The target was a bacterial HTH crp-type domain-containing protein.

Target sequence: MPTRGDKRLLSYFSECIKRTGSYEFDIPYNRQQLADYLNVERSALSNELSLMQRDGLIRYEKNHFAVTEQLG

Starting nanobody (VHH), numbered sequentially along the chain: QVQLVESGGSLVQPGGSLRLSCAASGRTYILSTSGWFRQAPGKEREFVAAISWNDGSTNYADSAKGRFTLSRDNTKNTVYLQMNSLKPDDTAVYYCAASFLDLLSTKASKYHYWGQGTQVTVSS

In silico complex, binder last:
């Protein structure tokens, strides 16, 4: 069985930030394309994104993503 | 989500050593970077050290280099800060912090999870 798509997603976000120099970025994939790129099920990808947004880690719309800052 | 609990803070004499621990629980698979910040009375919170859960690479503040060592135990989801040659200037509340990003940031705003802090006091 495939391993955790959520770890692959986390690595992808880190790479996007390194590549763009920004905590806010666009990706060149829709959800199915991203799922294929990460080699994960689309539904698992969507669930993890929803959990991360619910938990306040990210905001996203379509292909645009932003990592939420934590100022405590 | 993720909970971080620091331990090991104590009163020590100058020149002494202390080991701080930070145990993570909950959804720990999302943690990619863990680190330590500290805050002395009347001062701003400052970066001490960070370590990658993925490859063990580290980033140390200048004030920590050569005296402090950060390490990790992936099986216990715990990071350790070994502090040697402690000085009165090291007196502070030490906070464990963690992020889902593997970037070893020196900026507190980039860390998503925080412990409650553990007091370290270096005094004669």
């Amino acid at each position: 069985m495939p391993t955790r798509g959520d770890k692959r997603l986390l690595s992808y976000f880190s790479e996007c930030i390194k590549r763009t120099g920004s905590y806010e970025f666009d990706i060149p994939y829709n959800r199915q394309q991203l799922a294929d790129y990460l080699n994960v099920e689309r539904s698992a990808l969507s669930n993890e994104l929803s959990l991360m947004q619910r938990d306040g880690l990210i905001r996203y719309e379509k292909n645009h993503f932003a990592v939420t800052e934590q100022l405590g | 989500q993720v909970q971080l609990v620091e331990s090991g803070g104590s009163l020590v004499q100058p020149g002494g050593s202390l080991r701080l621990s930070c145990a993570a629980s909950g959804r720990t698979y999302i943690l990619s970077t863990s680190g330590w910040f500290r805050q002395a009375p009347g001062k701003e919170r400052e970066f001490v050290a960070a370590i990658s859960w993925n490859d063990g690479s580290t980033n140390y503040a200048d004030s920590a280099k050569g005296r402090f060592t950060l390490s990790r135990d992936n099986t216990k989801n715990t990071v350790y800060l070994q502090m040697n040659s402690l000085k009165p200037d090291d007196t502070a509340v030490y906070y464990c912090a963690a992020s889902f990003l593997d970037l070893l940031s020196t900026k507190a705003s980039k860390y998503h999870y925080w412990g409650q802090g553990t007091q370290v006091t270096v005094s004669s």

All structures and binding outcomes below were computed, with no experimental measurement behind them.

## Step 1: L103->I

L103, in the binder's CDR3, packed against target I17, K18 and Y23. With isoleucine there, the design outperformed the starting sequence in silico and became the parent sequence. I103 kept I17 and K18 but lost Y23, while binder L101 gained packing on target V67 and binder D102 gained a backbone hydrogen bond to target K18. The β-branched side chain may have helped by letting its neighbors settle against the target.

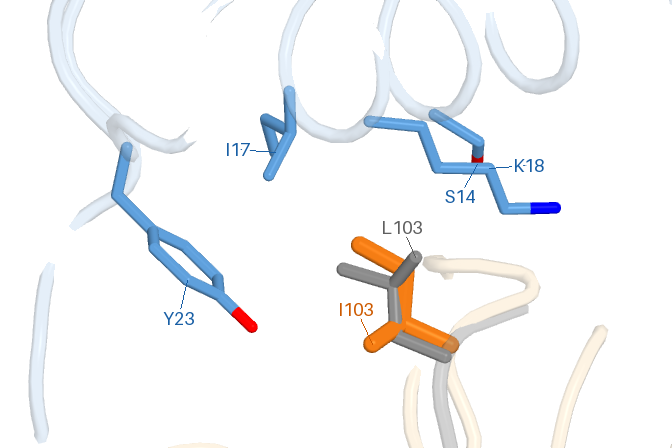
L103->I is shown with the old side chain in gray, the new one in orange and target S14, I17, K18 and Y23 in blue. Throughout, dashed lines are the polar contacts of just the one model drawn; the text goes by what most predictions agree on, which may be fewer bonds.

## Step 2: Y111->T

Y111 of CDR3 only grazed target Q70. Its replacement was predicted to destabilize the complex severely. No reliable binding arrangement emerged, which so marginal a contact does not explain. The aromatic ring may have supported the shape of CDR3 from within the nanobody.

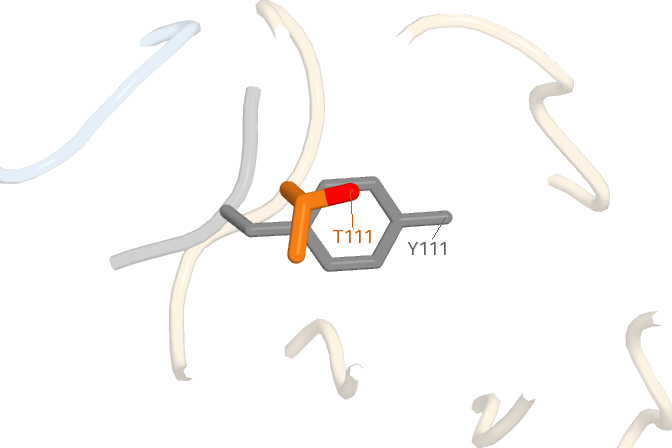
Y111->T is shown, with no target residue near enough to be drawn.

## Step 3: Y113->V

In the parent sequence, Y113 at the end of CDR3 made only faint contact with target L57. The valine variant was expected to be a much weaker binder. It could not be placed on the target with confidence, and the slight original contact offered little explanation. This tyrosine, too, may have helped to position the loop.

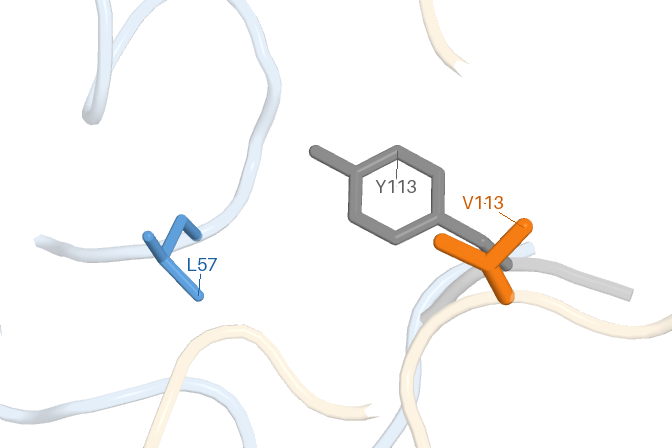
Y113->V is shown beside target L57.

## Step 4: L101->V

L101 of CDR3 rested in a hydrophobic patch formed by target F13, I17, Y23 and V67. Valine left predicted binding essentially unchanged, and the parent sequence was retained. V101 reached only I17, and the backbone hydrogen bond between binder D102 and target K18 disappeared. A smaller aliphatic residue was apparently tolerated, suggesting that not all of these contacts were essential.

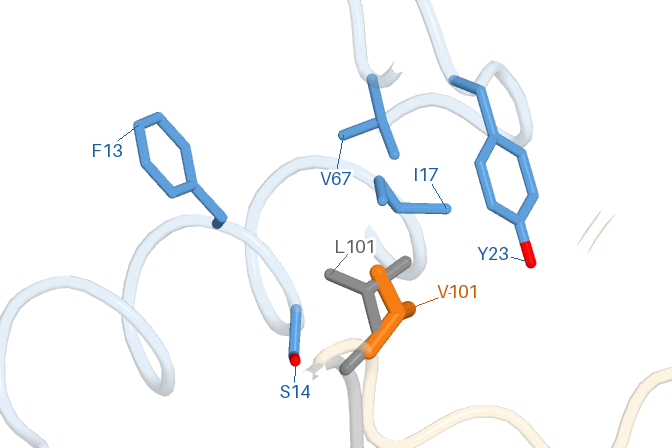
L101->V is shown among target F13, S14, I17, Y23 and V67.

## Step 5: D102->N

D102 of CDR3 formed backbone hydrogen bonds with the helical target residues S14 and K18. Exchanging its acid for an amide was computed to be highly unfavorable. The variant had no dependable binding mode. Backbone bonds need not depend on side-chain identity, so the cause was unclear, although the negative charge may have held the loop in shape or complemented nearby target lysines.

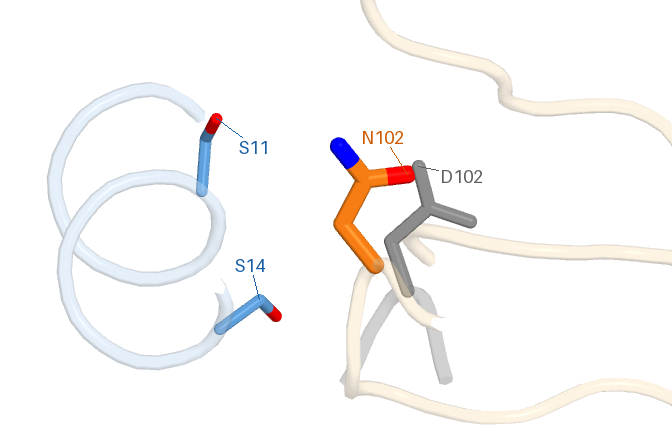
D102->N is shown with target S11 and S14.

## Step 6: Y29->L

Y29, in CDR1, lay against target D6 and made a backbone hydrogen bond to target K7. The leucine variant underperformed the parent sequence in silico. L29 preserved the bond to K7 but packed on target P2 instead of D6, and binder R27 gained a salt bridge to D6. These new contacts apparently did not make up for tyrosine's broad ring and hydroxyl on this polar surface.

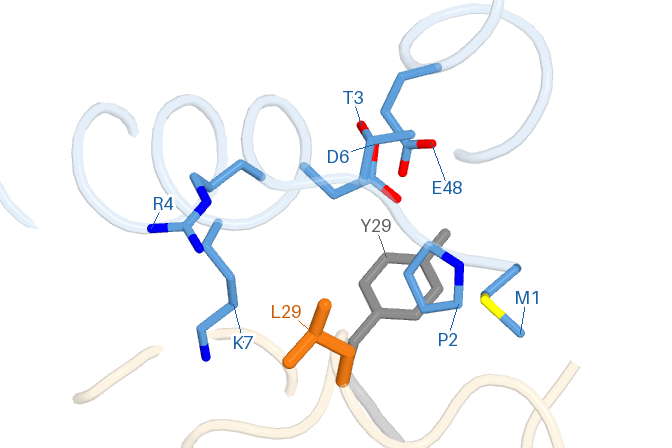
L29 and the Y29 it replaced are shown with target M1, P2, T3, R4, D6, K7 and E48.

## Step 7: Y29->K

Lysine was next placed at position 29, where tyrosine contacted target D6 and K7. This replacement was predicted to weaken binding sharply. No convincing complex was obtained. Although lysine could in principle pair with D6, it lacked the flat ring and may have been repelled by target R4 and K7.

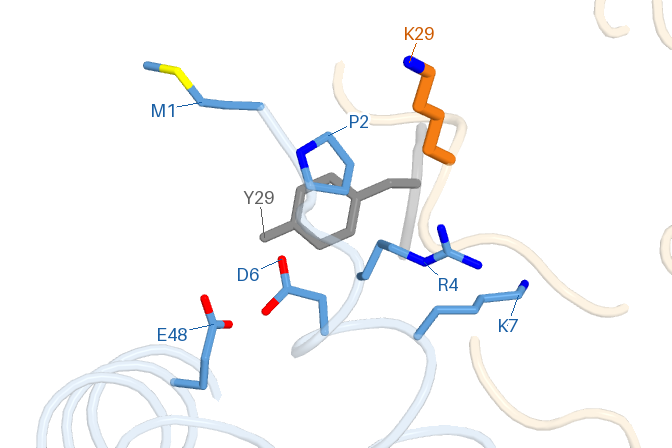
Y29->K is shown near target M1, P2, R4, D6, K7 and E48.

## Step 8: Y29->I

Isoleucine took the place of the same CDR1 tyrosine, with its packing on target D6 and backbone bond to K7. The resulting design was expected to be a weaker binder. I29 merely brushed K7, and binder R27 lost its salt bridge to target D55. Taken together, the replacements at position 29 suggested that neither an aliphatic nor a basic side chain could stand in for the polar aromatic one.

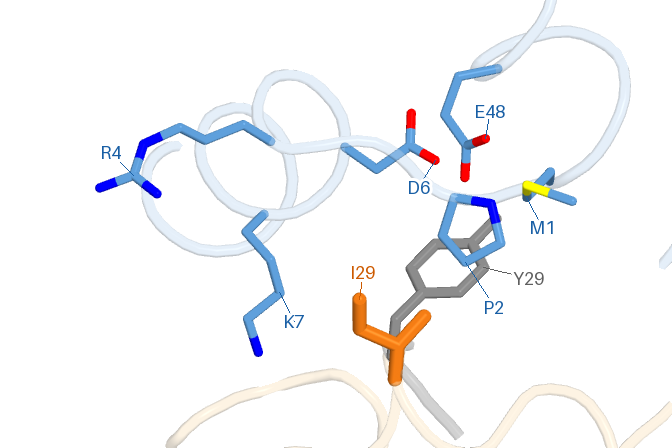
Y29->I is shown alongside target M1, P2, R4, D6, K7 and E48.

## Step 9: R27->H

R27 of CDR1 formed salt bridges with E48 and D55 on a target helix. Histidine was predicted to destabilize the complex greatly. The model gave no trustworthy placement for this variant. Being shorter and mostly uncharged at neutral pH, histidine probably could not engage the acidic residues as arginine had.

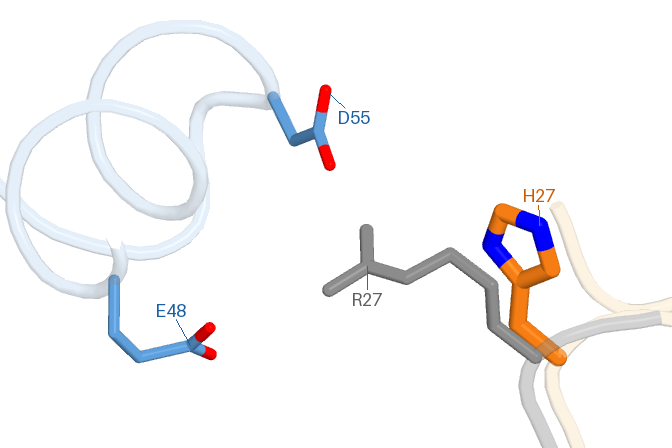
R27->H is shown with target E48 and D55.

## Step 10: I30->T

I30 of CDR1 packed against the helical target residue L10. Threonine at this position was computed to be unfavorable. T30 still touched L10, so the difference probably lay in the quality of the contact, with a smaller side chain bringing a hydroxyl to a nonpolar surface.

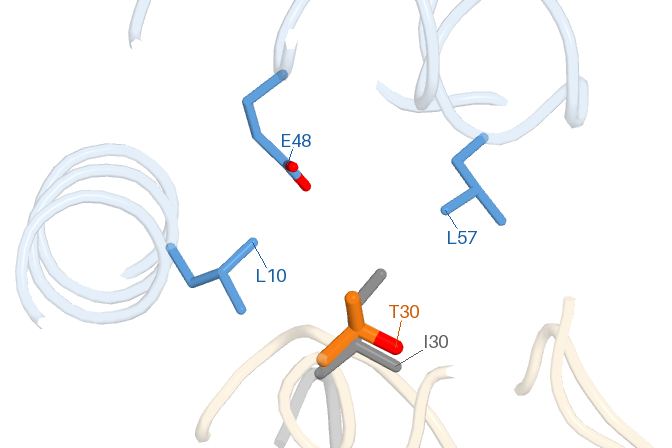
I30->T is shown with target L10, E48 and L57.

## Step 11: I103->W

I103, carried forward from step 1, lay against target I17 and K18. With tryptophan in its place, the design underperformed by a wide margin in silico. Its position on the target could not be predicted with confidence. A site that had accepted leucine and isoleucine may have been unable to accommodate the bulky indole.

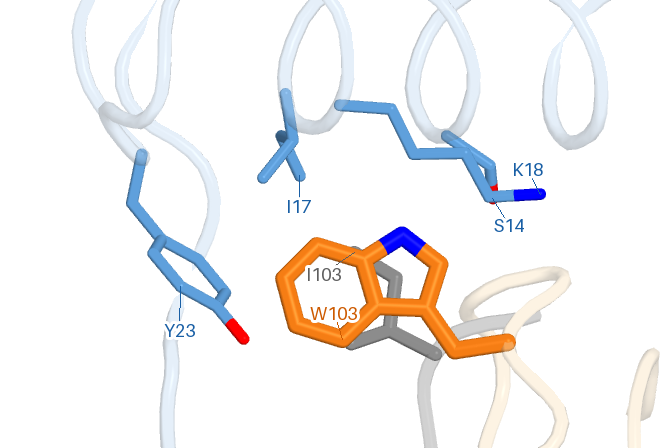
I103->W is shown beside target S14, I17, K18 and Y23.

## Step 12: L101->F

Phenylalanine replaced CDR3 L101, which contacted target F13, I17, Y23 and V67. A much weaker binder was expected as a result. No credible bound structure was found. Since the smaller valine had been tolerated, the likely problem was a ring too large or rigid for the available space.

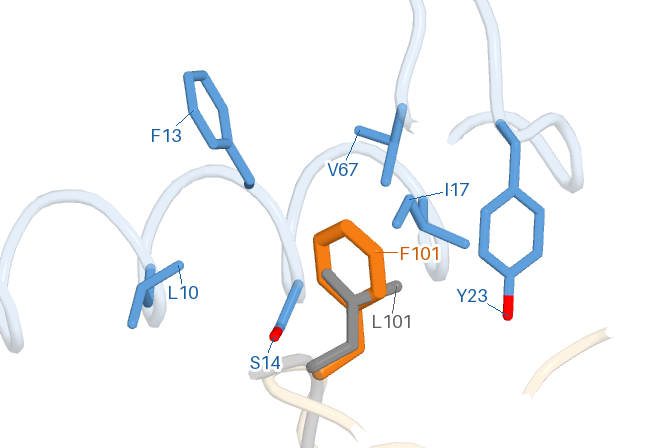
L101->F is shown among target L10, F13, S14, I17, Y23 and V67.

## Step 13: L31->Y

L31 of CDR1 was barely in contact with target K7. Tyrosine here was predicted to weaken binding. Y31 touched K7 just as lightly, so the contacts did not account for the result. The larger residue may have altered the conformation of CDR1.

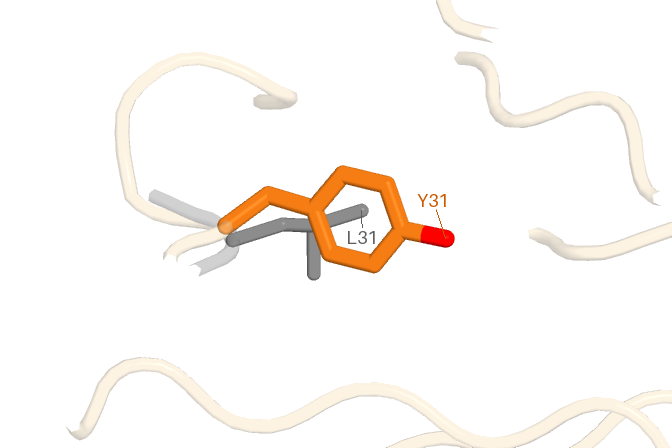
L31->Y is shown, with no target residue lying close enough to appear.

## Step 14: N54->Q

N54, in the binder's CDR2, skimmed target K7. Lengthening it to glutamine was computed to be roughly neutral, and the parent sequence was kept. Q54 had no persistent contact with the target, consistent with a peripheral position that contributed little.

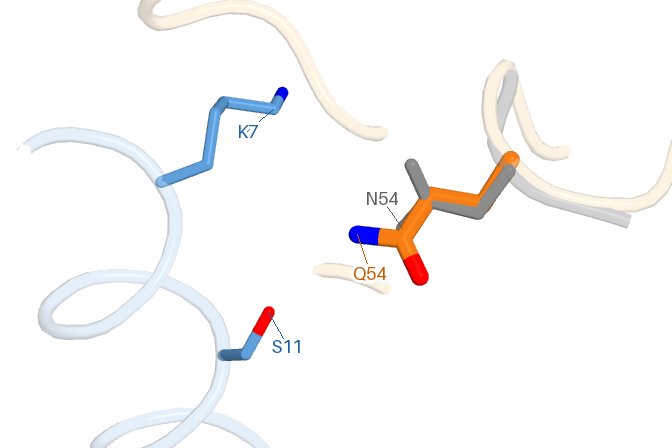
N54->Q is shown near target K7 and S11.

## Step 15: K110->R

K110 of CDR3 packed on the target loop residues Y23 and E69 and formed a salt bridge with E69. Arginine was predicted to strengthen binding, and this design, which also carried I103, became the parent sequence. R110 maintained the same contacts, while binder S109 gained packing on E69. The planar guanidinium group may have fitted better between the aromatic ring and the carboxylate while preserving the positive charge.

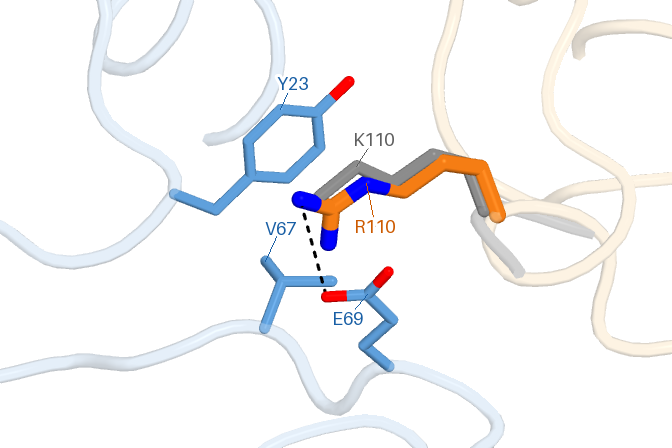
K110->R is shown with target Y23, V67 and E69.

## Step 16: S32->L

S32 of CDR1 made only a glancing contact with target K7. The leucine replacement was predicted to stabilize the complex and was carried forward. L32 packed on target L10, joining binder I30 and F100 there. The longer nonpolar side chain probably covered hydrophobic surface that serine could not reach.

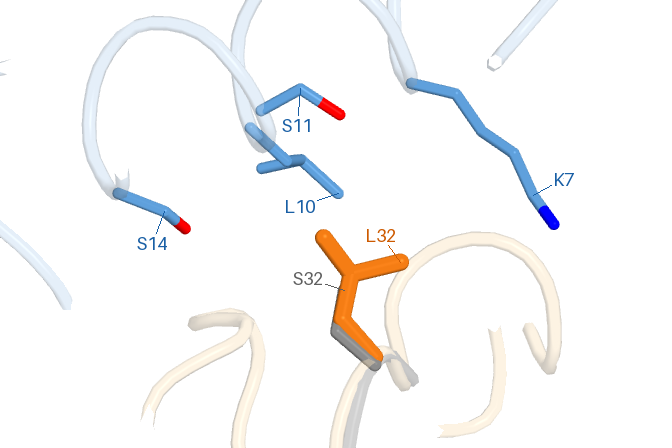
S32->L is shown with target K7, L10, S11 and S14.

## Final design and target preferences

The best design overall combined S32->L/L103->I/K110->R. It far outperformed the starting nanobody in silico, although its interface was predicted with only moderate confidence.

Final sequence: QVQLVESGGSLVQPGGSLRLSCAASGRTYILLTSGWFRQAPGKEREFVAAISWNDGSTNYADSAKGRFTLSRDNTKNTVYLQMNSLKPDDTAVYYCAASFLDILSTKASRYHYWGQGTQVTVSS

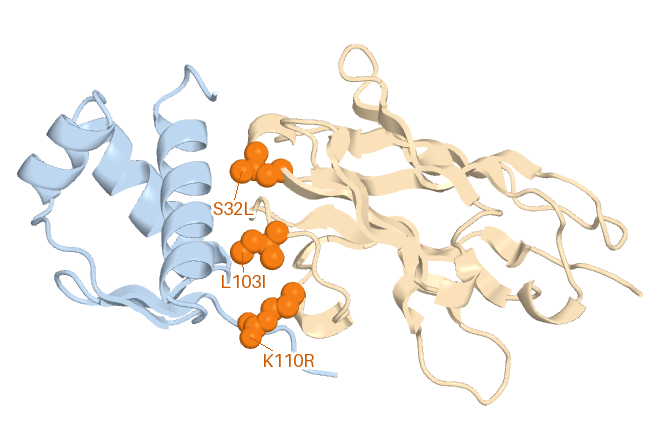
The whole final complex is shown with the target in pale blue, the binder in pale orange and the side chains that differ from the start as orange spheres.

The predictions favored a hydrophobic center built from CDR1 and CDR3. Binder I30 and L32 covered target L10, where nonpolar side chains did better than threonine or serine, respectively. Binder F100, which was never varied, spanned target L10, M52, L57, I58 and V67. The patch around target F13, I17 and Y23 suited modest aliphatic residues, with leucine or valine at binder position 101 and preferably isoleucine at 103.

Around this center, the predictions favored arginine at binder position 27 for target E48 and D55, and at 110 for target Y23 and E69. Tyrosine was preferred at 29, where it packed on target D6 and hydrogen-bonded to E48 in the final model. Aspartate was preferred over asparagine at 102, beside target S14 and K18. Binder S109 and H112, both untested, added hydrogen bonds to the target loop from T68 to Q70.

The predictions argued against large aromatics at binder positions 101 and 103, loss of charge at 27 or 102, and aliphatic residues or lysine at 29. They also favored keeping binder L31, Y111 and Y113, whose replacement was computed to be costly even though they scarcely touched the target.